# Point mutants of a minibinder against a cupin family protein

## The starting design and its interface

The starting design was an 84-residue minibinder modelled against the strands and loops of a quercetin dioxygenase-like cupin family protein from Thermodesulfobacteriota. All structures and binding outcomes described here were predicted computationally, and none was measured.

Target sequence: MGTRFASLILAGFFLLASGSTAFAKEAGVVVKELAKTEKSWDDALLPAYPDGQPEIRILSIKIPAGQKLAVHKHPVINAGVLLSGQLRVHTENGQVLDLHAGEAIVEVVNTWHWGESVGDSPAHIIVFYAGTADTPVTVIKD

Starting design: EEFEEIDLDNAKELIEYLEENNLTPIGIMFGDDEDDDGQPVYNLNILVEDENGEEVSKIFRVPADDDIKKYLKKLRKRVLEFSI

Modelled complex:
Amino acid sequence: MGTRFASLILAGFFLLASGSTAFAKEAGVVVKELAKTEKSWDDALLPAYPDGQPEIRILSIKIPAGQKLAVHKHPVINAGVLLSGQLRVHTENGQVLDLHAGEAIVEVVNTWHWGESVGDSPAHIIVFYAGTADTPVTVIKD
Amino acid sequence: EEFEEIDLDNAKELIEYLEENNLTPIGIMFGDDEDDDGQPVYNLNILVEDENGEEVSKIFRVPADDDIKKYLKKLRKRVLEFSI
């Protein structure tokens, strides 16, 4: 996985002439593709879209700093975007993903895993589930 | 943002807390933890609806014994279960 370097160059400049006018740059549409994949982050192929009536569920989830969540699985395709904080996601077979603010996750499907809020502040994530009307989005491991 | 944590001794205290405060569970997320002696506990993030219909999240810390596990199995069938 390649590291993208965003170089922020803070150019210090001195306004030396009176009467100089600062020009505001007009905002335009900016697009950043956060994810495009046929695989979840564990490198497994995503399942086919299921038969039945589609049901979309979108959750805004805030997790206290330091909280470790229960082992669970999602029987449906799901993806999320971390808005703040830091998450670490573990599969039972030992794979680990570190997720930082601004990053997307295409979560594992039908695979036992758990998340952990590992930063100094709460983790806030928006999660999208693409399932059917009769399918739960989360199944907790007993 | 700060989360208020409510320490409970057992499932009975959780049920009594919800009933005494007129809180209806509508969602749950929970995680594993340990107490100071290394014994298992649950951190329960329960989304509740109060008597005014307002939704709030309550966090409970409770020993992970058989009674709470039985209660959680019943609750998960009735509410939105979520995790990450």

The binder's second strand ran alongside a target loop, joined to it by a backbone hydrogen bond between binder F30 and target A70. Binder residues L80 to I84 formed a C-terminal tail that extended past target L59 and I61 toward H72. Near the N-terminus, binder F3 lay against target K62, P64 and P122, while R76 in the binder's second helix formed a salt bridge with target D142.

Each mutant was made from, and compared with, the best design up to that point, termed the reference. The starting design was the first reference.

## The termini and the second strand

F3S replaced the binder ring that rested on target K62, P64 and P122. With F3S in place, the binder was predicted to underperform the reference. The mutant could not be placed reliably on the target, so its contacts were unknown. Serine was probably too small and polar to cover the two prolines.

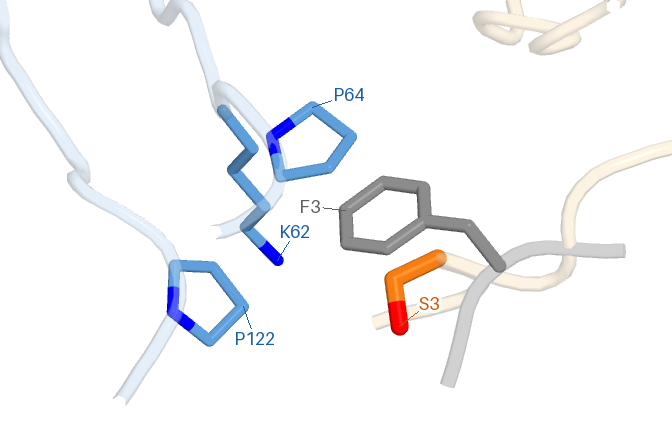
F3S beside target K62, P64 and P122, with the old side chain in gray, the new one in orange and target residues in blue. In every panel, a dashed line is a polar contact in that particular model; the text follows the consensus of the predictions, so the two can differ.

G31N added a side chain to the binder's second strand, where glycine had only grazed target Q67, K68, L69 and A70. Against the target, the G31N mutant performed worse than the reference in the prediction. Its binding mode was uncertain, but an amide may have crowded the close approach of strand and loop.

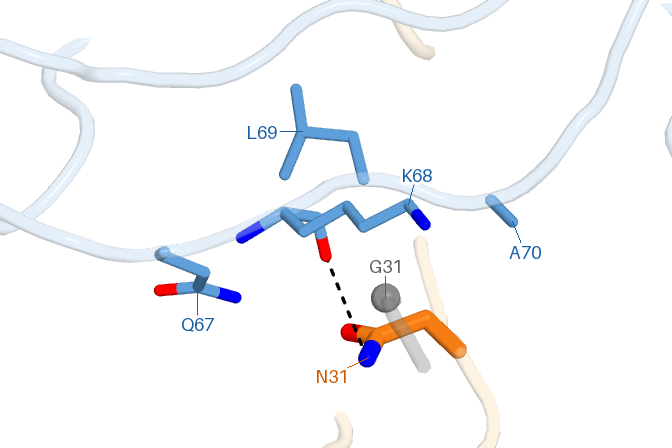
G31N with target Q67, K68, L69 and A70.

F3V put a small hydrophobic residue in place of the binder ring contacting target K62, P64 and P122. Predicted affinity after F3V stood below that of the reference, and no dependable arrangement of the complex emerged. Together with F3S, this suggested that the site needed the reach or flat face of a ring, beyond hydrophobicity alone.

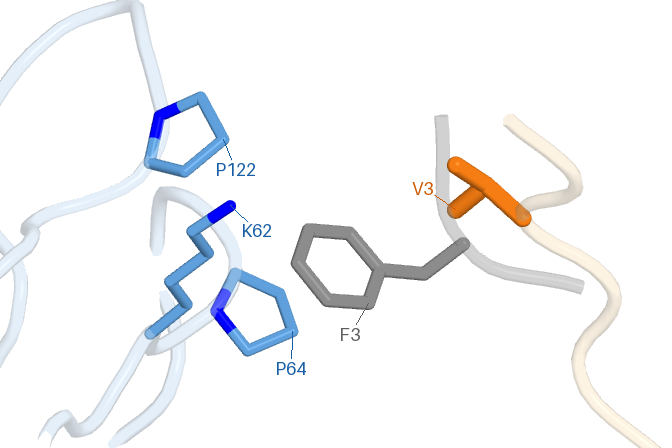
F3V laid onto the earlier design's pose, with target K62, P64 and P122.

S83V altered the binder's tail, where serine lay against and hydrogen-bonded to target H72 while its backbone bonded to target Y129. Carrying S83V, the binder formed a modelled interaction weaker than that of the reference. The new contacts could not be assigned. Valine lacks a hydroxyl, so loss of the bond to the histidine was a plausible cause.

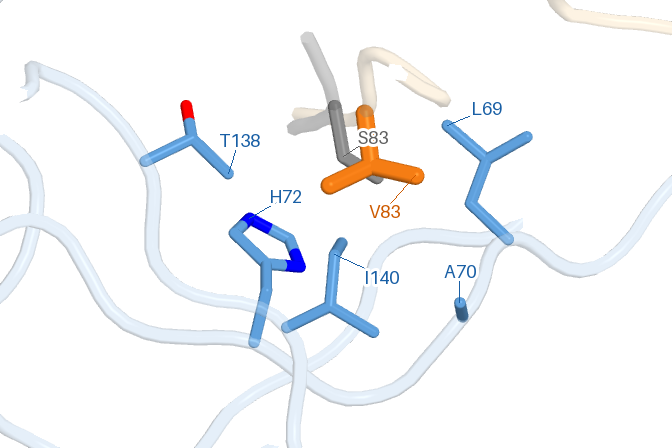
S83V with target L69, A70, H72, T138 and I140.

E1D shortened the binder's first residue, which had made only marginal contact with target K62 and P122. Computed binding strength for the E1D mutant seemed level with the reference. The aspartate made no persistent contact, as might be expected of a mobile chain end, and the mutation was not retained.

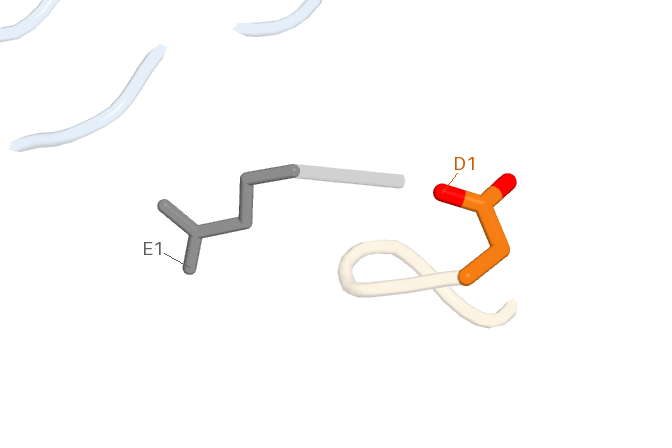
E1D with the old binder laid onto the new pose and no target residue close enough to be drawn.

G31E introduced a charged side chain at the binder glycine that skimmed target residues Q67 to A70. Grafting G31E onto the reference was predicted to loosen its grip on the target. The complex was poorly defined. Since a neutral amide and an acid both fared worse than glycine, limited room was a likelier explanation than charge.

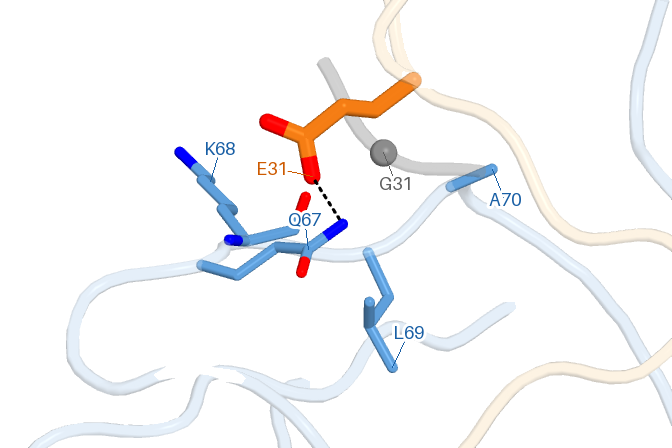
G31E with target Q67, K68, L69 and A70.

D32W placed a large aromatic residue at the next binder position, where aspartate had lightly brushed target K68 and A70. With D32W in place, the binder matched the reference in predicted binding. The tryptophan lay against target K68, and the two backbones shared a hydrogen bond. These added contacts brought no evident benefit, and the aspartate was kept.

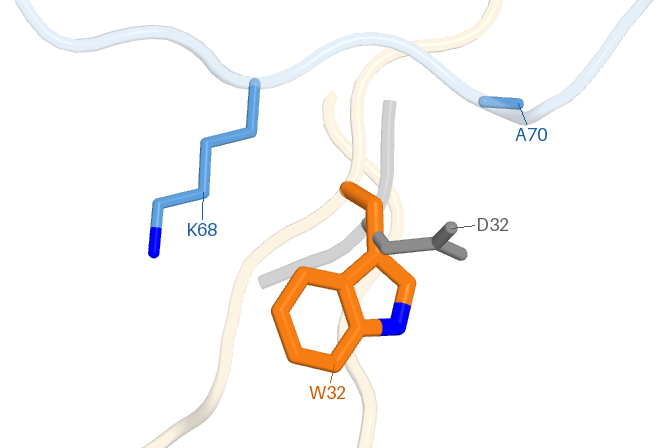
D32W with target K68 and A70.

I84K changed the binder's last residue, whose side chain sat among target I61, I63, L69 and I125 and whose backbone hydrogen-bonded to target H72 and G115. The I84K mutant was predicted to perform worse against the target than the reference. No trustworthy placement was obtained. Burying a charge among aliphatic residues was probably costly.

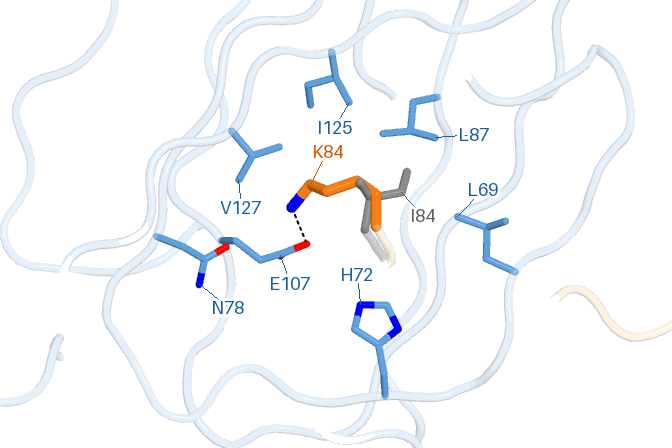
I84K with target L69, H72, N78, L87, E107, I125 and V127.

I84L exchanged the same binder isoleucine, in the pocket lined by target I61, I63, L69 and I125, for its isomer. Computed affinity after I84L stood below that of the reference, and the mutant's contacts were unresolved. Leucine is similarly hydrophobic but branches one carbon further from the backbone, which suggested that the pocket was sensitive to shape.

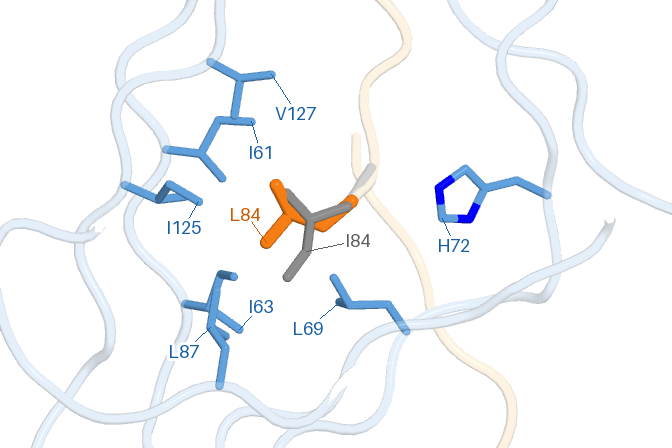
I84L with target I61, I63, L69, H72, L87, I125 and V127.

F3E substituted an acid for the binder ring on target K62, P64 and P122. Carrying F3E, the binder was expected to interact more weakly with the target than the reference did. Its position on the target remained uncertain. Any attraction to target K62 apparently did not make up for losing the ring, in line with the serine and valine mutants.

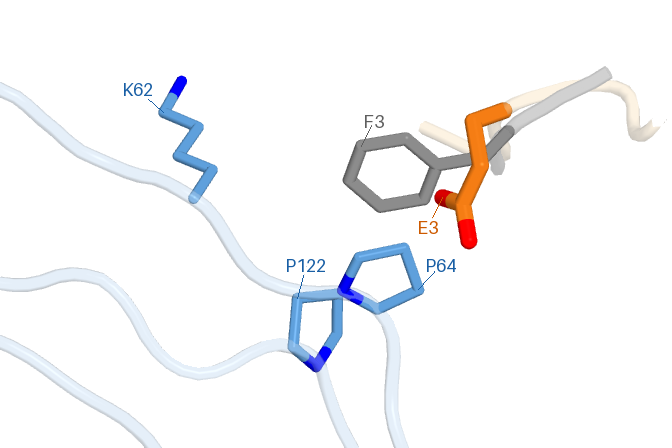
F3E with target K62, P64 and P122.

S83Y enlarged the binder serine that bonded to target H72 and, through its backbone, to target Y129. Predicted binding strength for the S83Y mutant seemed lower than for the reference, with no well-defined complex. Tyrosine carries its hydroxyl far from the backbone. Taken with S83V, the result implied a need for a residue both small and polar.

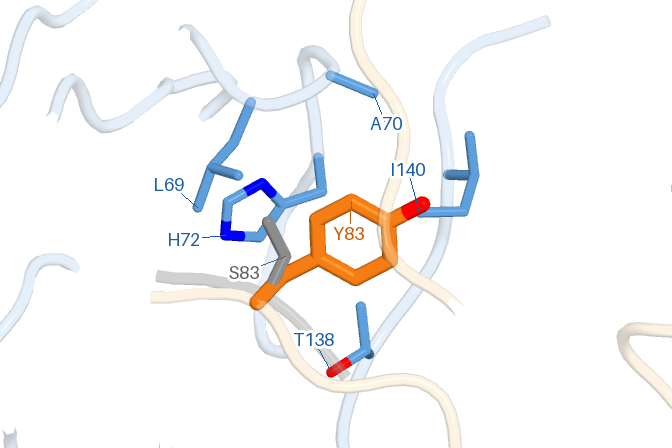
S83Y with target L69, A70, H72, T138 and I140.

## The second strand opposite target K68 and A70

F30I replaced the binder phenylalanine that shared a backbone hydrogen bond with target A70 and leaned on target I140. Grafting F30I onto the reference greatly improved its predicted grip, and this mutant became the reference. The isoleucine kept the backbone bond and settled against target A70 instead of I140, and binder D32 also gained contact with that alanine. The strand may have seated more snugly along the loop, although these modest contact changes did not fully explain so large an effect.

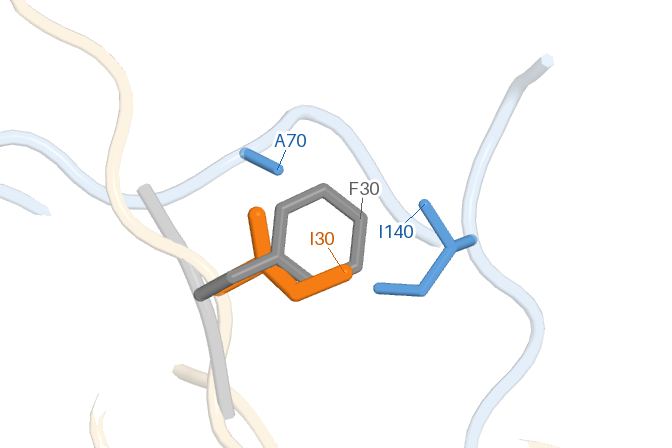
F30I with target A70 and I140.

D32V removed the charge from binder D32, which now touched target A70 and shared a backbone hydrogen bond with target K68. With D32V in place, the binder was predicted to outperform the reference, and F30I+D32V was carried forward. The valine kept the bond and contacted both target residues, while binder R76 gained a hydrogen bond to the backbone of target I140. A compact, strand-favoring residue probably suited the alanine and the lysine's aliphatic stem. Tryptophan had brought no such gain, though it was tested before F30I.

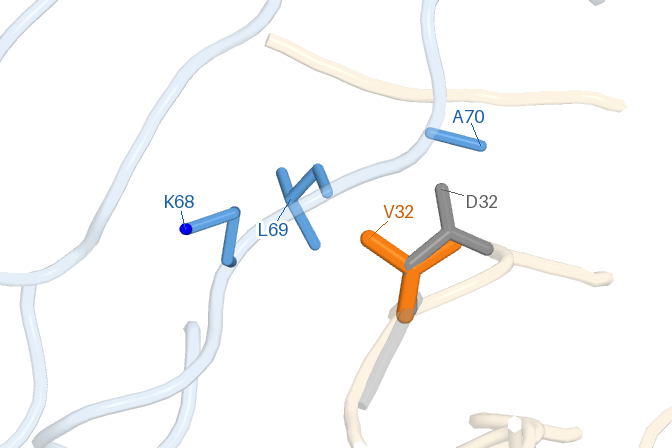
D32V with target K68, L69 and A70.

## The tail and the second strand on the target's nonpolar surface

F82R put a positive charge in the binder's tail, where phenylalanine rested on target I61. Against the target, the F82R mutant performed far worse than the reference in the prediction. It could not be positioned with any certainty. The likely cause was replacement of a nonpolar ring by a strongly solvated group over a hydrophobic surface.

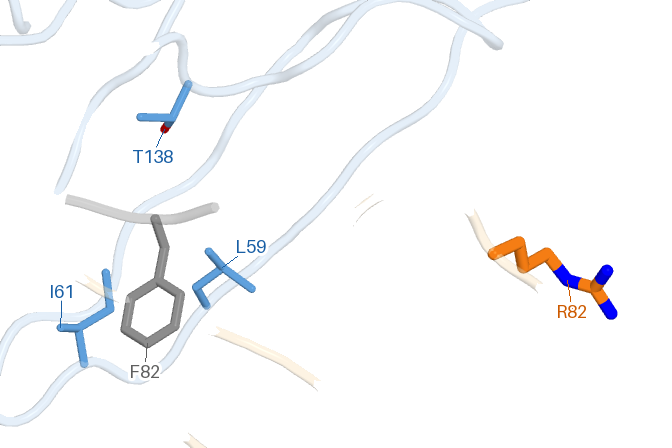
F82R laid onto the earlier design's pose, with target L59, I61 and T138.

L80F enlarged the binder leucine that touched target R57. Modelled affinity after L80F stood level with that of the reference, and leucine was retained. The ring reached target R57, L59 and V137. Binder F82 moved from target I61 to L59, binder S83 regained its backbone bond to target Y129, and binder I84 met target L87. However, binder M29 lost target I63, and binder N45 lost its hydrogen bond to target Q67. The gains and losses may have cancelled.

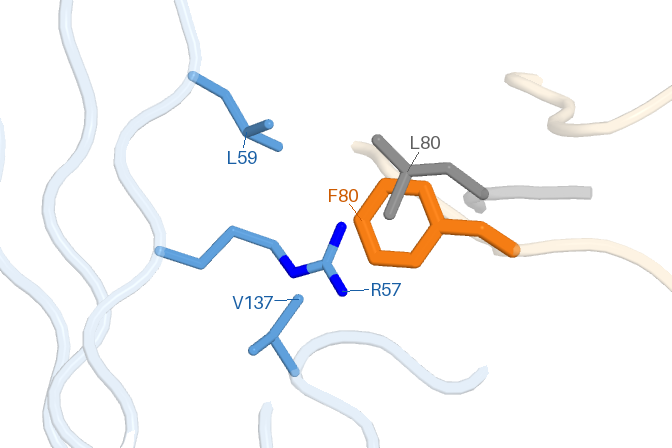
L80F with target R57, L59 and V137.

M29H changed the methionine in the binder's second strand that nestled among target I61, I63 and L69. Carrying M29H, the binder formed a predicted interaction far weaker than that of the reference. No reliable contacts could be read from the model. A rigid, polar imidazole was probably ill suited to an aliphatic patch that flexible methionine could fill.

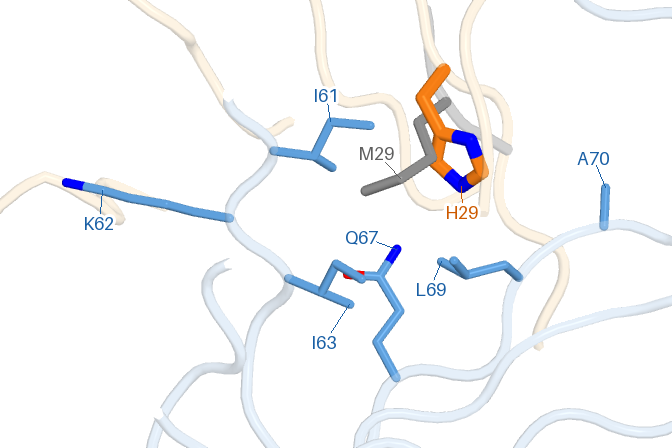
M29H with target I61, K62, I63, Q67, L69 and A70.

E81V replaced a glutamate in the binder's tail that lay against target I140. Computed binding strength for the E81V mutant seemed higher than for the reference, making F30I+D32V+E81V the new reference. The valine contacted target T138 and I140, and its backbone hydrogen-bonded to the threonine. Binder F82 added contact with target L59, and the binder S83 backbone bonded to target Y129. Meanwhile, binder R76 lost its bond to the target I140 backbone, and binder I84 lost contact with target I61. The β-branched valine may have held the tail in an extended shape that fitted the target better.

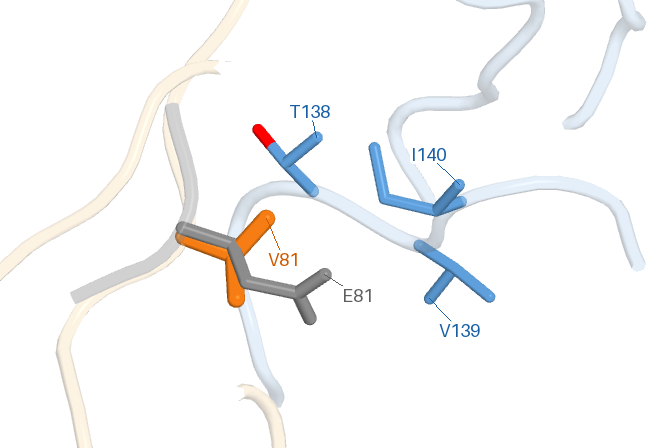
E81V with target T138, V139 and I140.

I84V trimmed one carbon from the binder's terminal residue, which contacted target I63, L69 and I125. Grafting I84V onto the reference left its predicted grip unchanged, and isoleucine was kept. The valine preserved the backbone bonds to target H72 and G115 and touched target I63, L69 and L87. Set beside lysine and leucine, which were tested in the starting design, this suggested that a nonpolar, β-branched shape mattered more than exact size.

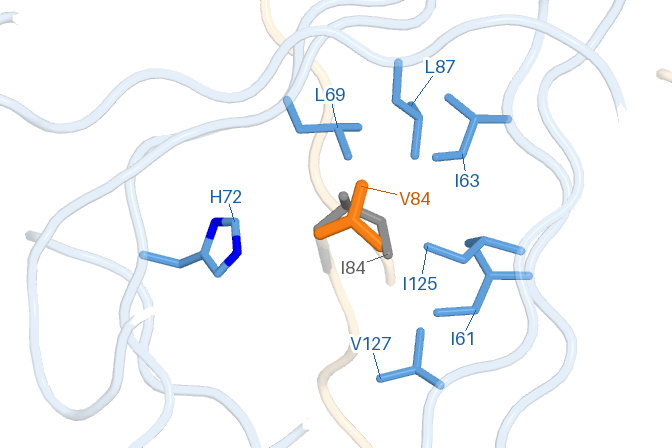
I84V with target I61, I63, L69, H72, L87, I125 and V127.

I30Y put an aromatic ring at the binder position where isoleucine now contacted target A70 and I140 and bonded to the alanine's backbone. With I30Y in place, the binder was predicted to match the reference, and the mutation was not adopted. The tyrosine kept all these contacts, and the binder V32 backbone gained a hydrogen bond to target Q67. The earlier gain from F30I was therefore unlikely to reflect a simple intolerance of rings. The hydroxyl or the intervening mutations may have helped, but the contacts did not settle this.

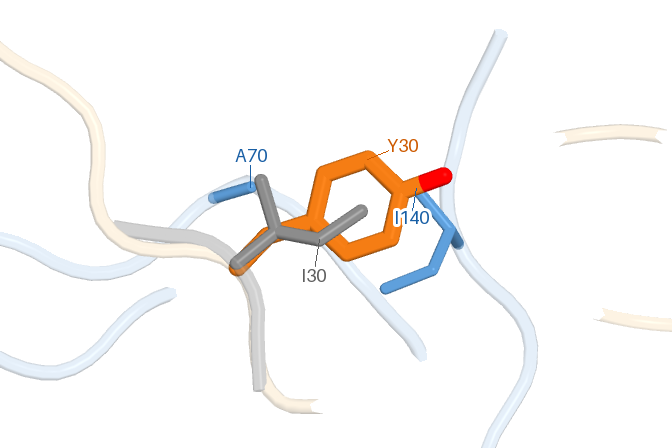
I30Y with target A70 and I140.

## The interface as a whole

The best design was F30I+D32V+E81V. It was predicted to bind far better than the starting design, and its interface was modelled with confidence.

Final design: EEFEEIDLDNAKELIEYLEENNLTPIGIMIGVDEDDDGQPVYNLNILVEDENGEEVSKIFRVPADDDIKKYLKKLRKRVLVFSI

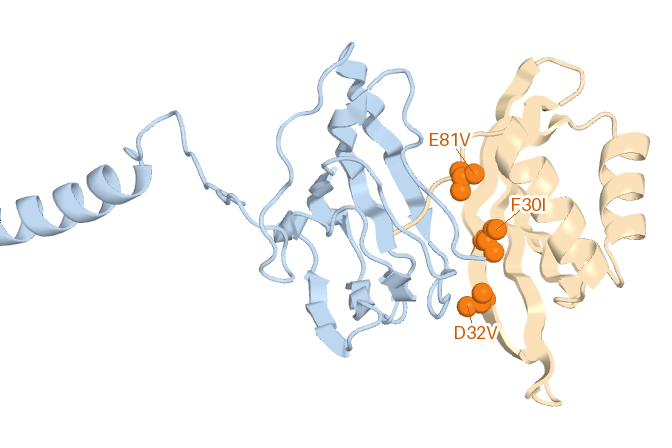
The whole final complex, with the target in pale blue, the binder in pale orange and side chains that differ from the start as orange spheres.

The predictions favored a binder that covered the target's nonpolar patches with well-fitted side chains. These were a phenylalanine ring at binder position 3 over target P64 and P122, methionine at position 29 against target I61, I63 and L69, and phenylalanine at position 82 on target L59 and I61. Binder position 84 was best served by isoleucine or valine, with its backbone bonded to target H72 and G115.

Along the binder's second strand, they favored backbone pairing with target K68 and A70, with isoleucine at position 30 (or tyrosine, in the final background), glycine at 31 and valine at 32. In the tail, they favored valine at 81 against target T138 and I140, and serine at 83 to bond with target H72. Binder positions 1 and 80 tolerated the conservative changes tested.

The predictions argued most strongly against histidine at binder position 29 and arginine at 82. They also disfavored removing the ring at 3, adding a side chain at 31, enlarging the serine at 83, and placing lysine or leucine at 84.